Engineer: How does a nanobody grip a mostly helical surface where small hydrophobic patches lie among acidic and basic side chains? That is the problem at this site on a bacterial GP-PDE domain-containing protein.

The target sequence is: MPSDLWIARSGPKPLIIAHRGGAALAAENTVEALQAAACCGADAIETDIRLTKDGTFVCMHDDDLRRLCGNARAVSDVDLATLRHLLPATMTLREALAASGSLGVLLDIKLADPRQVGRILDEVAGAHAAGRTMLGLRSLELIAAARSAREDIAILAFLEEPDAARRARDAGADWFRLWQGDASPERSALVRRAGLHLAIMVGQPRSTPLPEYPPFPVGLIDREGLERLRPIGPEAILLDDPRLAAGCFGQGLPPGSDQQSMPA

The starting nanobody, numbered sequentially rather than by an antibody scheme, is: EVQLVESGGGVVQPGGSLRLSCVASRITISTVSMAWYRQTPGNQRDWLATILVDGLALYADSVKGRFTVSRDNAKNTVYLQMNSLRPEDTALYYCRDMRNGYWGQGTLVTVSS

The predicted pose of the binder on its target:
Amino acid sequence: MPSDLWIARSGPKPLIIAHRGGAALAAENTVEALQAAACCGADAIETDIRLTKDGTFVCMHDDDLRRLCGNARAVSDVDLATLRHLLPATMTLREALAASGSLGVLLDIKLADPRQVGRILDEVAGAHAAGRTMLGLRSLELIAAARSAREDIAILAFLEEPDAARRARDAGADWFRLWQGDASPERSALVRRAGLHLAIMVGQPRSTPLPEYPPFPVGLIDREGLERLRPIGPEAILLDDPRLAAGCFGQGLPPGSDQQSMPA
Amino acid sequence: EVQLVESGGGVVQPGGSLRLSCVASRITISTVSMAWYRQTPGNQRDWLATILVDGLALYADSVKGRFTVSRDNAKNTVYLQMNSLRPEDTALYYCRDMRNGYWGQGTLVTVSS
Repeated sequence: MPSDLWIARSGPKPLIIAHRGGAALAAENTVEALQAAACCGADAIETDIRLTKDGTFVCMHDDDLRRLCGNARAVSDVDLATLRHLLPATMTLREALAASGSLGVLLDIKLADPRQVGRILDEVAGAHAAGRTMLGLRSLELIAAARSAREDIAILAFLEEPDAARRARDAGADWFRLWQGDASPERSALVRRAGLHLAIMVGQPRSTPLPEYPPFPVGLIDREGLERLRPIGPEAILLDDPRLAAGCFGQGLPPGSDQQSMPA
Repeated sequence: EVQLVESGGGVVQPGGSLRLSCVASRITISTVSMAWYRQTPGNQRDWLATILVDGLALYADSVKGRFTVSRDNAKNTVYLQMNSLRPEDTALYYCRDMRNGYWGQGTLVTVSS
């Protein structure tokens, strides 16, 4: 079944996607974060998918354990049991699908092998989550392979090249992510003209701060930064704190909120 | 009605070459991505290559370096050049319009000594 959340979009408000499950609400990529995101205005969660040595899909952003627990080993070099001894709150993919409830799920696939993408799709189908899940894929080859295997799954292009929207569409993507710093009105229009939905990731890459703004870590932003996205018109926003976007783009404004829209 | 007609299949020795053609009617291939697949008995169709609208070619690992996809927009035709053929390349080969989902009827390639 085609995804109603991701493909059959309606309304002018962006979907609010809780980055790494809502990393401002609880520890990143944990059940606690996913549960908090559901209560805090998120329409979906985003989580990162990697593979352990023993073949388990786990929710982990970094390719090694250095940042989260001081261990230099790669995620691919440890089995799930070892990973959980080091980081007890680690979710598997199966656990994340269950813990997300009825929320949309955006999977940032950190894997390059199309066979592993097929296995991820099998787990999504087994959890009855295909209708609310979008695959985030990081190469044109993976996008083409996934679309060739499944017509009914939503695909987001997590491509590093910001001008690759036409190629992403041609390869089979439905969505395109821009970093906020790449999201000029002109580039955003080209994404939509290519027939893709636009998602914005807020904040900056950790290694290259944007010179026009105060440094914000990945996924963080203030109210002024969110307001600057209005003329861009994103259809989804990925951020660590879904409450900030719900406040800026909320579906129903409280009585009296129009006093802020009337300049003197 | 849209039609995709593959041709160029045949019997070839290991190490040989073949060039497959896919002639399209009632669609303009310059506006869509075109792909090649193959199928062996009892198996799903395997994706091999896609040529994007702007001419960029994408390949499955199993054929990268041996197969080349191309197109001639004036003839409304997509090609698959297959070199260094192996017995495991024996299959029914299909082209596909990836935007609209249309399939060809297939052309058989047999690699045997």

Analyst: It has to cover the patches while accommodating the charges. All structures and outcomes here are computed, and none is confirmed by experiment.

At the start, the binder's framework residues Y37 and W47 lie against the target helix carrying A144, A145 and S148. CDR2 covers target L140, E141, R167, D170 and A171, with binder D54 forming a salt bridge to R167. Binder S33 in CDR1 hydrogen-bonds to the backbone of D170, and R96 in CDR3 pairs with E151 in a target loop. Each step alters the incumbent, the best design so far, and is compared with it.

Engineer: What happens with L52P and Y59S, both in the binder's CDR2?

Analyst: The variant is predicted to bind far worse, and both changes are dropped. L52 rests against target R167, D170 and A171, while Y59 only grazes E141. The variant cannot be placed reliably, so its contacts are unknown. Proline may distort the loop and cover less surface, but the two changes cannot be separated.

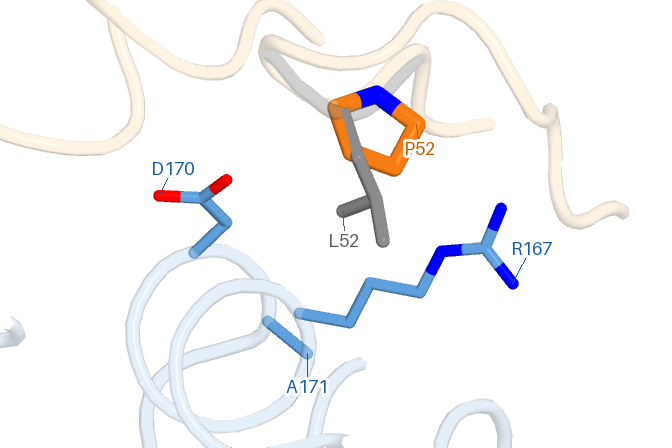
L52P is overlaid on the earlier pose near target R167, D170 and A171, with the old side chain gray, the new one orange and target residues blue. These views use one predicted model apiece and draw its polar contacts as dashes; the description keeps to bonds found in a majority of the models.

Engineer: What about Y59F alone?

Analyst: It is predicted to bind better and becomes the incumbent. Removing the hydroxyl ends the faint contact with target E141, and the phenylalanine finds no consistent partner, so the contacts do not explain the gain.

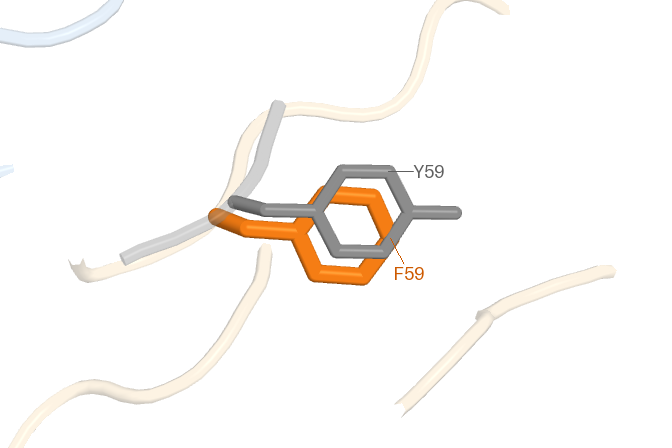
Y59F is shown with no target residue close enough to be drawn.

Engineer: How do R99K and G101K fare in CDR3?

Analyst: Predicted binding is better, and both are carried forward. Binder R99 sits near the like charge of target R169, whereas K99 stays clear of the target. G101 has no regular contact, and K101 just reaches target R147 and E151. Less repulsion or a new positive charge near E151 could each help, and neither can take sole credit.

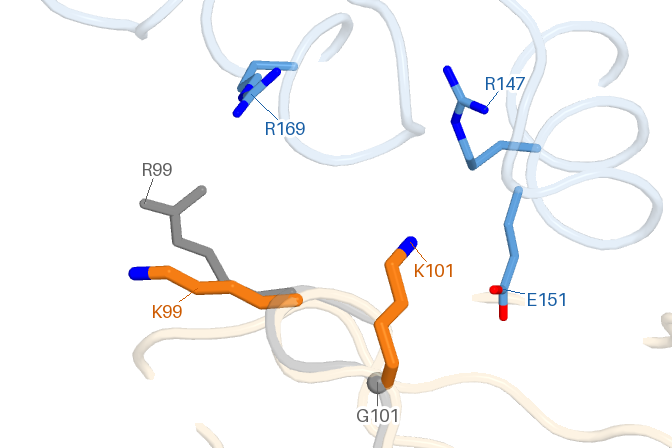
G101K and R99K appear with target R147, E151 and R169.

Engineer: And L56F with L58K, in CDR2?

Analyst: That pair is predicted to bind much worse and is discarded. Binder L56 lies along target R167, and L58 against L140 and E141. No dependable arrangement emerges for the variant. Lysine might seem a match for E141, but it also puts a charge beside hydrophobic L140, and the ring at 56 could be a problem of its own.

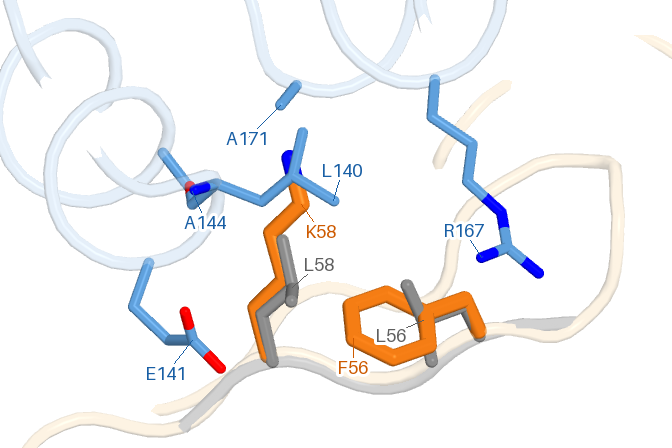
L58K and L56F are overlaid on the earlier pose beside target L140, E141, A144, R167 and A171.

Engineer: What does S33R do in CDR1?

Analyst: It makes predicted binding far worse, so serine stays. The arginine retains the hydrogen bond to the target's D170 backbone and also leans on that residue, while the backbone of binder V53 gains a hydrogen bond to D170. Those contacts do not account for the loss. Perhaps so large a side chain is awkward this close to the target backbone.

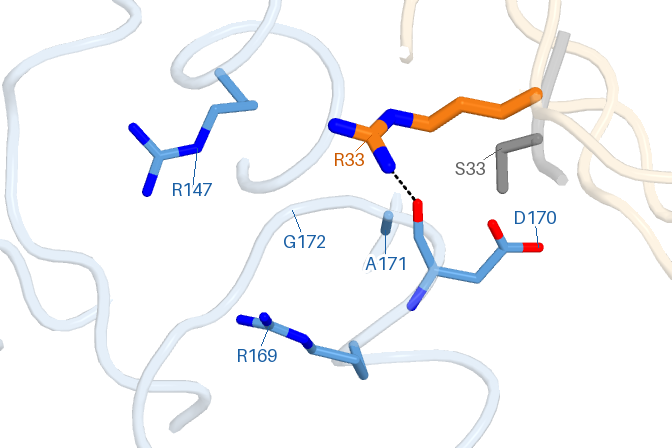
S33R is shown among target R147, R169, D170, A171 and G172.

Engineer: Take T31D in CDR1 together with V53T in CDR2.

Analyst: This design is predicted to bind better and takes over as the incumbent. Binder V53 simply touches target D170. Threonine has nearly the same shape but carries a hydroxyl, and T53 keeps that contact while hydrogen-bonding to D170 through both side chain and backbone. Binder L52 loses touch with A171. Position 31 has no lasting contact before or after, so V53T is the likelier cause, though it is not tested alone.

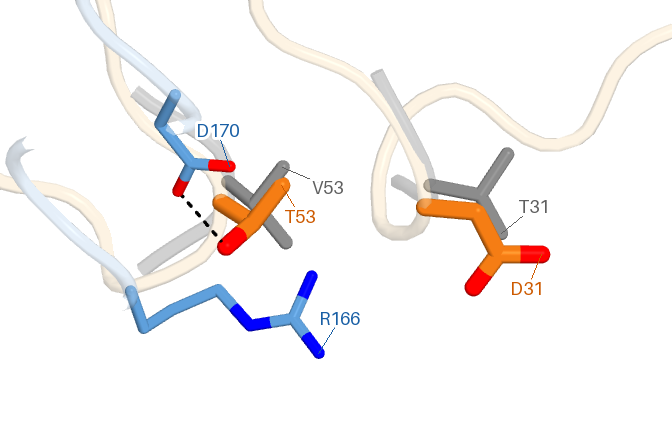
V53T and T31D appear with target R166 and D170.

Engineer: What follows from L56R in CDR2?

Analyst: The prediction is for far worse binding, and leucine is retained. The arginine still lies against target R167, but now brings positive charge next to positive charge. Binder S33 gains contact with D170, while K101 loses its packing against E151. Repulsion is a plausible cause, since leucine can cover the hydrocarbon part of R167 without that cost.

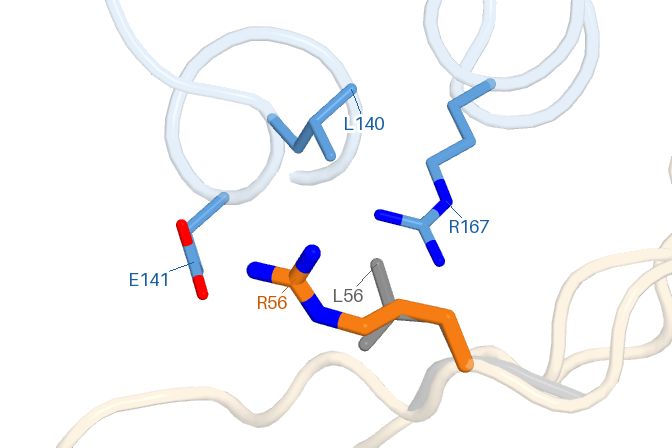
L56R is shown with target L140, E141 and R167.

Engineer: How about L52V and L58T, also in CDR2?

Analyst: Together they are predicted to bind much worse, and neither is kept. Both shorten a leucine, one facing target R167 and D170, the other L140 and E141. The variant's position on the target is uncertain. Lost hydrophobic coverage is a reasonable guess, but this step cannot say at which position.

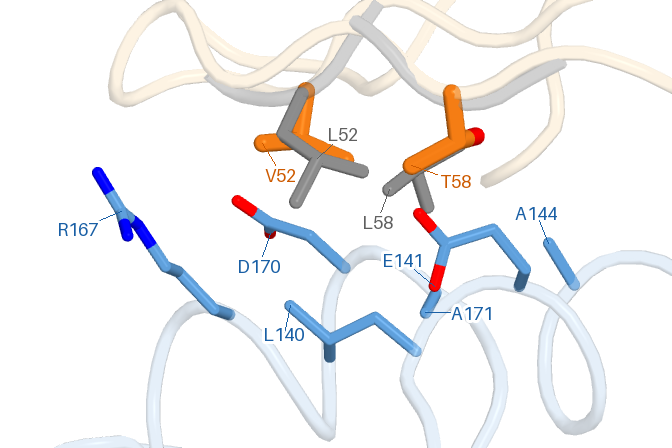
L58T and L52V are overlaid on the earlier pose near target L140, E141, A144, R167, D170 and A171.

Engineer: What comes of L56W in CDR2 with M98Y in CDR3?

Analyst: The incumbent stands, because the variant is predicted to bind far worse. Tryptophan keeps the contact with target R167. Binder M98 only brushes S148, while Y98 settles against R147 and G172. Meanwhile, binder K101 loses a salt bridge that it makes with E151 in the incumbent. The larger rings may displace CDR3, although either change could be responsible.

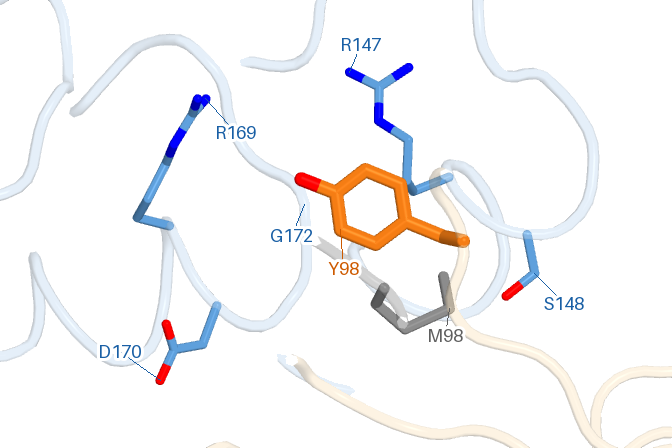
M98Y is shown with target R147, S148, R169, D170 and G172.

Engineer: And F59Y in CDR2 with R96T in CDR3?

Analyst: Binding is predicted to be much worse, so both are set aside. Position 59 skims target E141 here with either ring. Threonine at 96 is short and neutral, and the salt bridge to target E151 disappears, as does binder K101's packing against that residue. That looks like the main damage, but undoing the helpful Y59F may contribute.

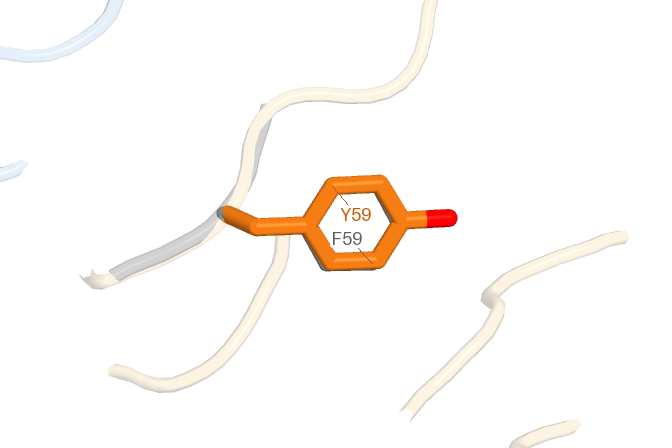
F59Y is shown without any target residue near enough to draw.

Engineer: What does L52V do by itself?

Analyst: Alone, it is predicted to bind far worse and is rejected. The leucine's contacts with target R167 and D170 give way to a complex too uncertain to interpret. Valine is hydrophobic too, but shorter and branched nearer the backbone, so reach and shape probably matter. This change could suffice to explain the earlier loss alongside L58T.

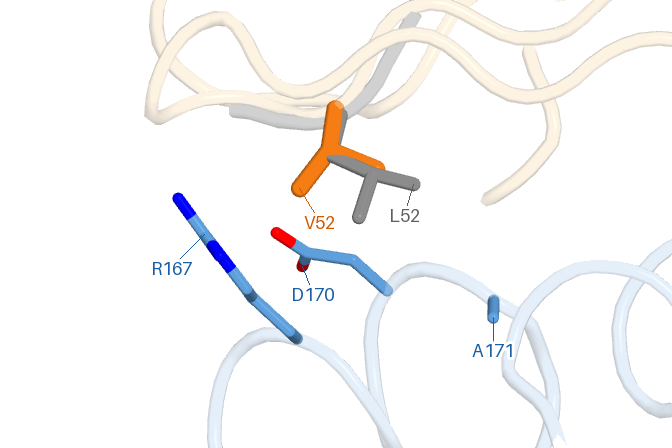
L52V is overlaid on the earlier pose with target R167, D170 and A171.

Engineer: How does S33K in CDR1 combine with L56Q in CDR2?

Analyst: The combination is predicted to bind much worse and is not kept. It replaces the small serine bonded to the target's D170 backbone with a long cation, and the leucine against R167 with a polar amide. With no trustworthy structure for the variant, either remains a suspect.

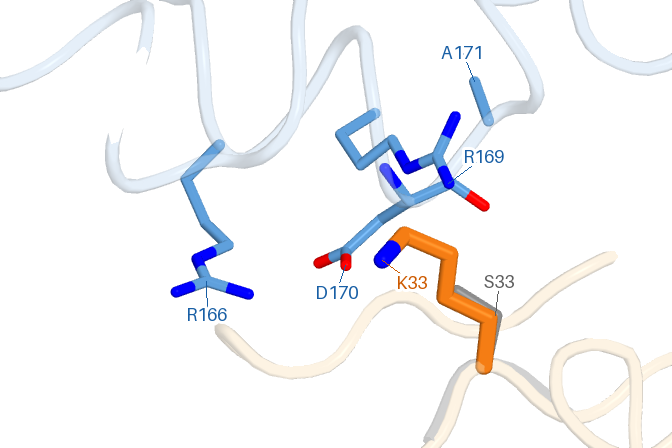
S33K is overlaid on the earlier pose beside target R166, R169, D170 and A171.

Engineer: What about S33G with L58T?

Analyst: Predicted binding is far worse, leaving the incumbent in place. Glycine removes the hydroxyl available to the target's D170 backbone, and threonine offers less hydrocarbon to L140 and E141. The variant has no well-defined placement, and the cost cannot be divided between the changes.

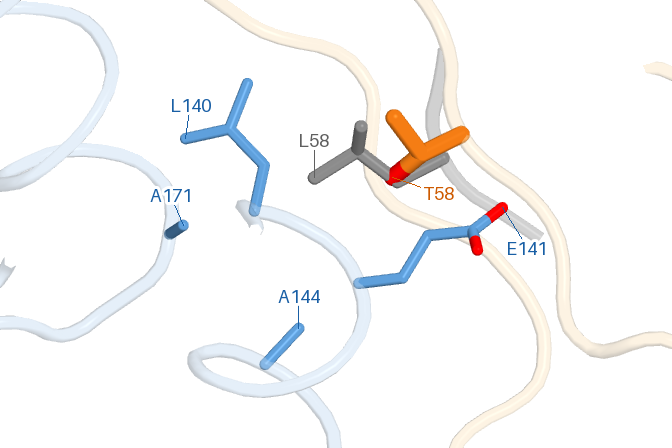
L58T is shown with target L140, E141, A144 and A171.

Engineer: And L58M on its own?

Analyst: It is predicted to bind much worse, so L58 remains. Methionine keeps the contacts with target L140 and E141 and extends to A144, which leaves the loss unexplained. Leucine's branched, less flexible shape may simply fit better. Touching more of the target does not guarantee a better prediction.

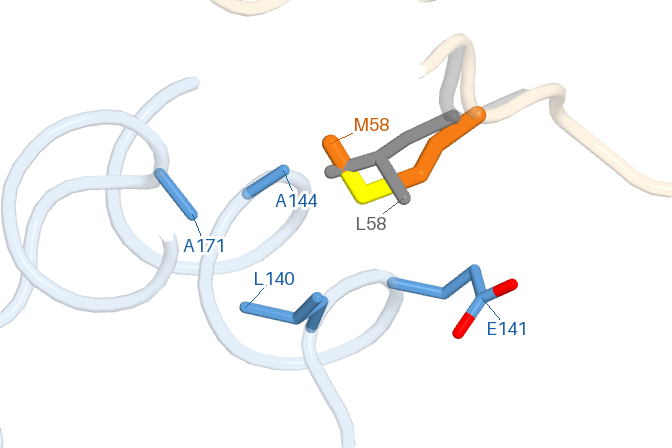
L58M appears beside target L140, E141, A144 and A171.

Engineer: What is the effect of R96Q in CDR3?

Analyst: Far worse binding is predicted, and arginine stays. The salt bridge to target E151 vanishes, and glutamine makes no persistent contact in its place. This change stands alone and agrees with the R96T variant, suggesting that the position needs arginine's charge, its reach or both.

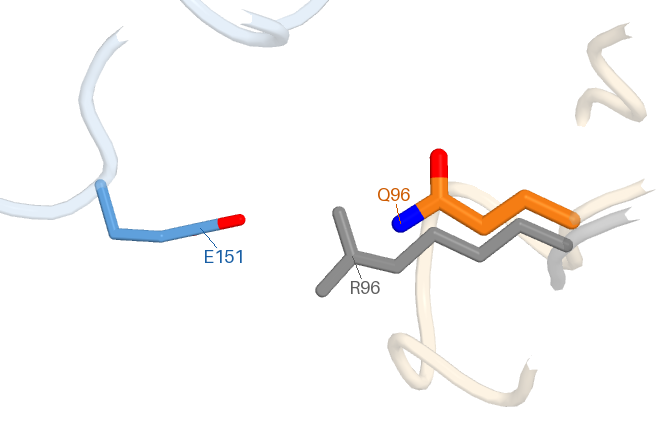
R96Q is shown with target E151.

Engineer: How does L52F fare in CDR2?

Analyst: This variant is predicted to bind far worse and is dropped. Leucine fits against target R167 and D170, whereas the phenylalanine version cannot be positioned with confidence. Since both a smaller and a larger hydrophobic residue lose, the space probably calls for a particular shape.

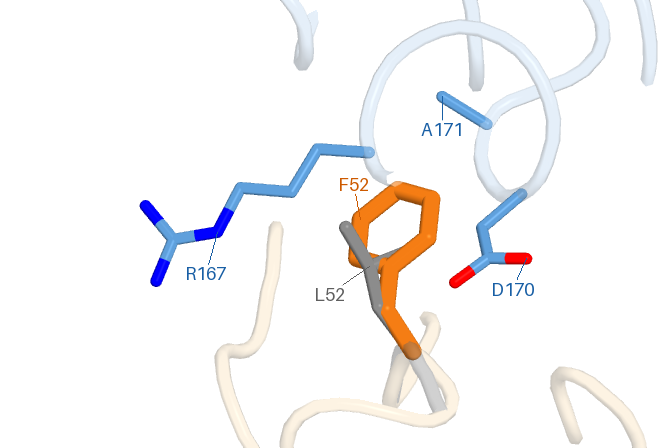
L52F is overlaid on the earlier pose near target R167, D170 and A171.

Engineer: What about S33R in CDR1 with F59D in CDR2?

Analyst: They are predicted to bind much worse, and the incumbent is unchanged. Binder R33 hydrogen-bonds to the target backbone at A171 as well as D170, but framework Y37 loses its hydrogen bond to S148. Like the phenylalanine, D59 only grazes target E141, though it now brings a like charge. S33R already loses alone on an earlier design, so the role of F59D is unclear.

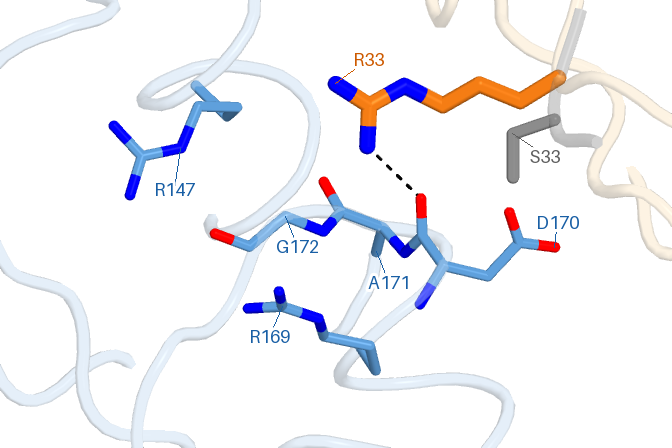
S33R appears with target R147, R169, D170, A171 and G172.

Engineer: Which design comes out best overall?

Analyst: The one carrying T31D, V53T, Y59F, R99K and G101K. It is predicted to bind far better than the start, with a confidently modelled interface.

Its sequence is: EVQLVESGGGVVQPGGSLRLSCVASRITISDVSMAWYRQTPGNQRDWLATILTDGLALFADSVKGRFTVSRDNAKNTVYLQMNSLRPEDTALYYCRDMKNKYWGQGTLVTVSS

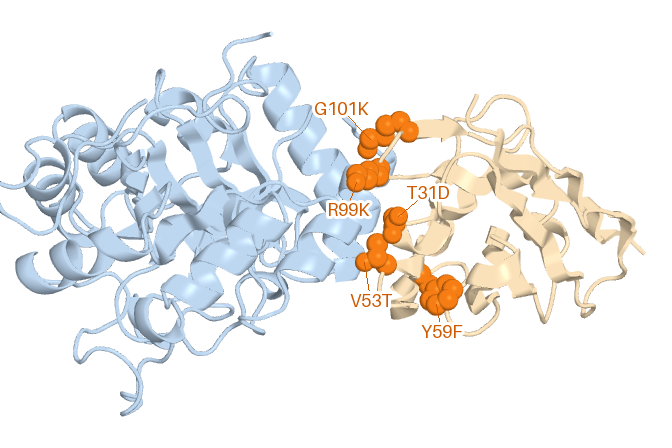
The whole final complex shows the target in pale blue, the binder in pale orange and the side chains that differ from the start as orange spheres.

Engineer: So what does this target want from a binder?

Analyst: The predictions favor leucines at binder positions 52, 56 and 58, covering target R167, D170, L140 and E141. Around target D170 they favor small hydroxyl residues, S33 and probably T53. Charges belong opposite their complements: binder D54 with target R167, and R96 and K101 with E151. Framework Y37 and W47 cover the helix around A144 to S148, although they, like D54, are never varied. At the edge, phenylalanine is preferred to tyrosine at 59, for reasons the contacts leave open.

The predictions argue against resizing L52, arginine at 33, a neutral residue at 96, and a positive charge at 56 beside target R167. Even a conservative swap such as L58M is best avoided, as the fit appears to depend on shape as well as hydrophobicity.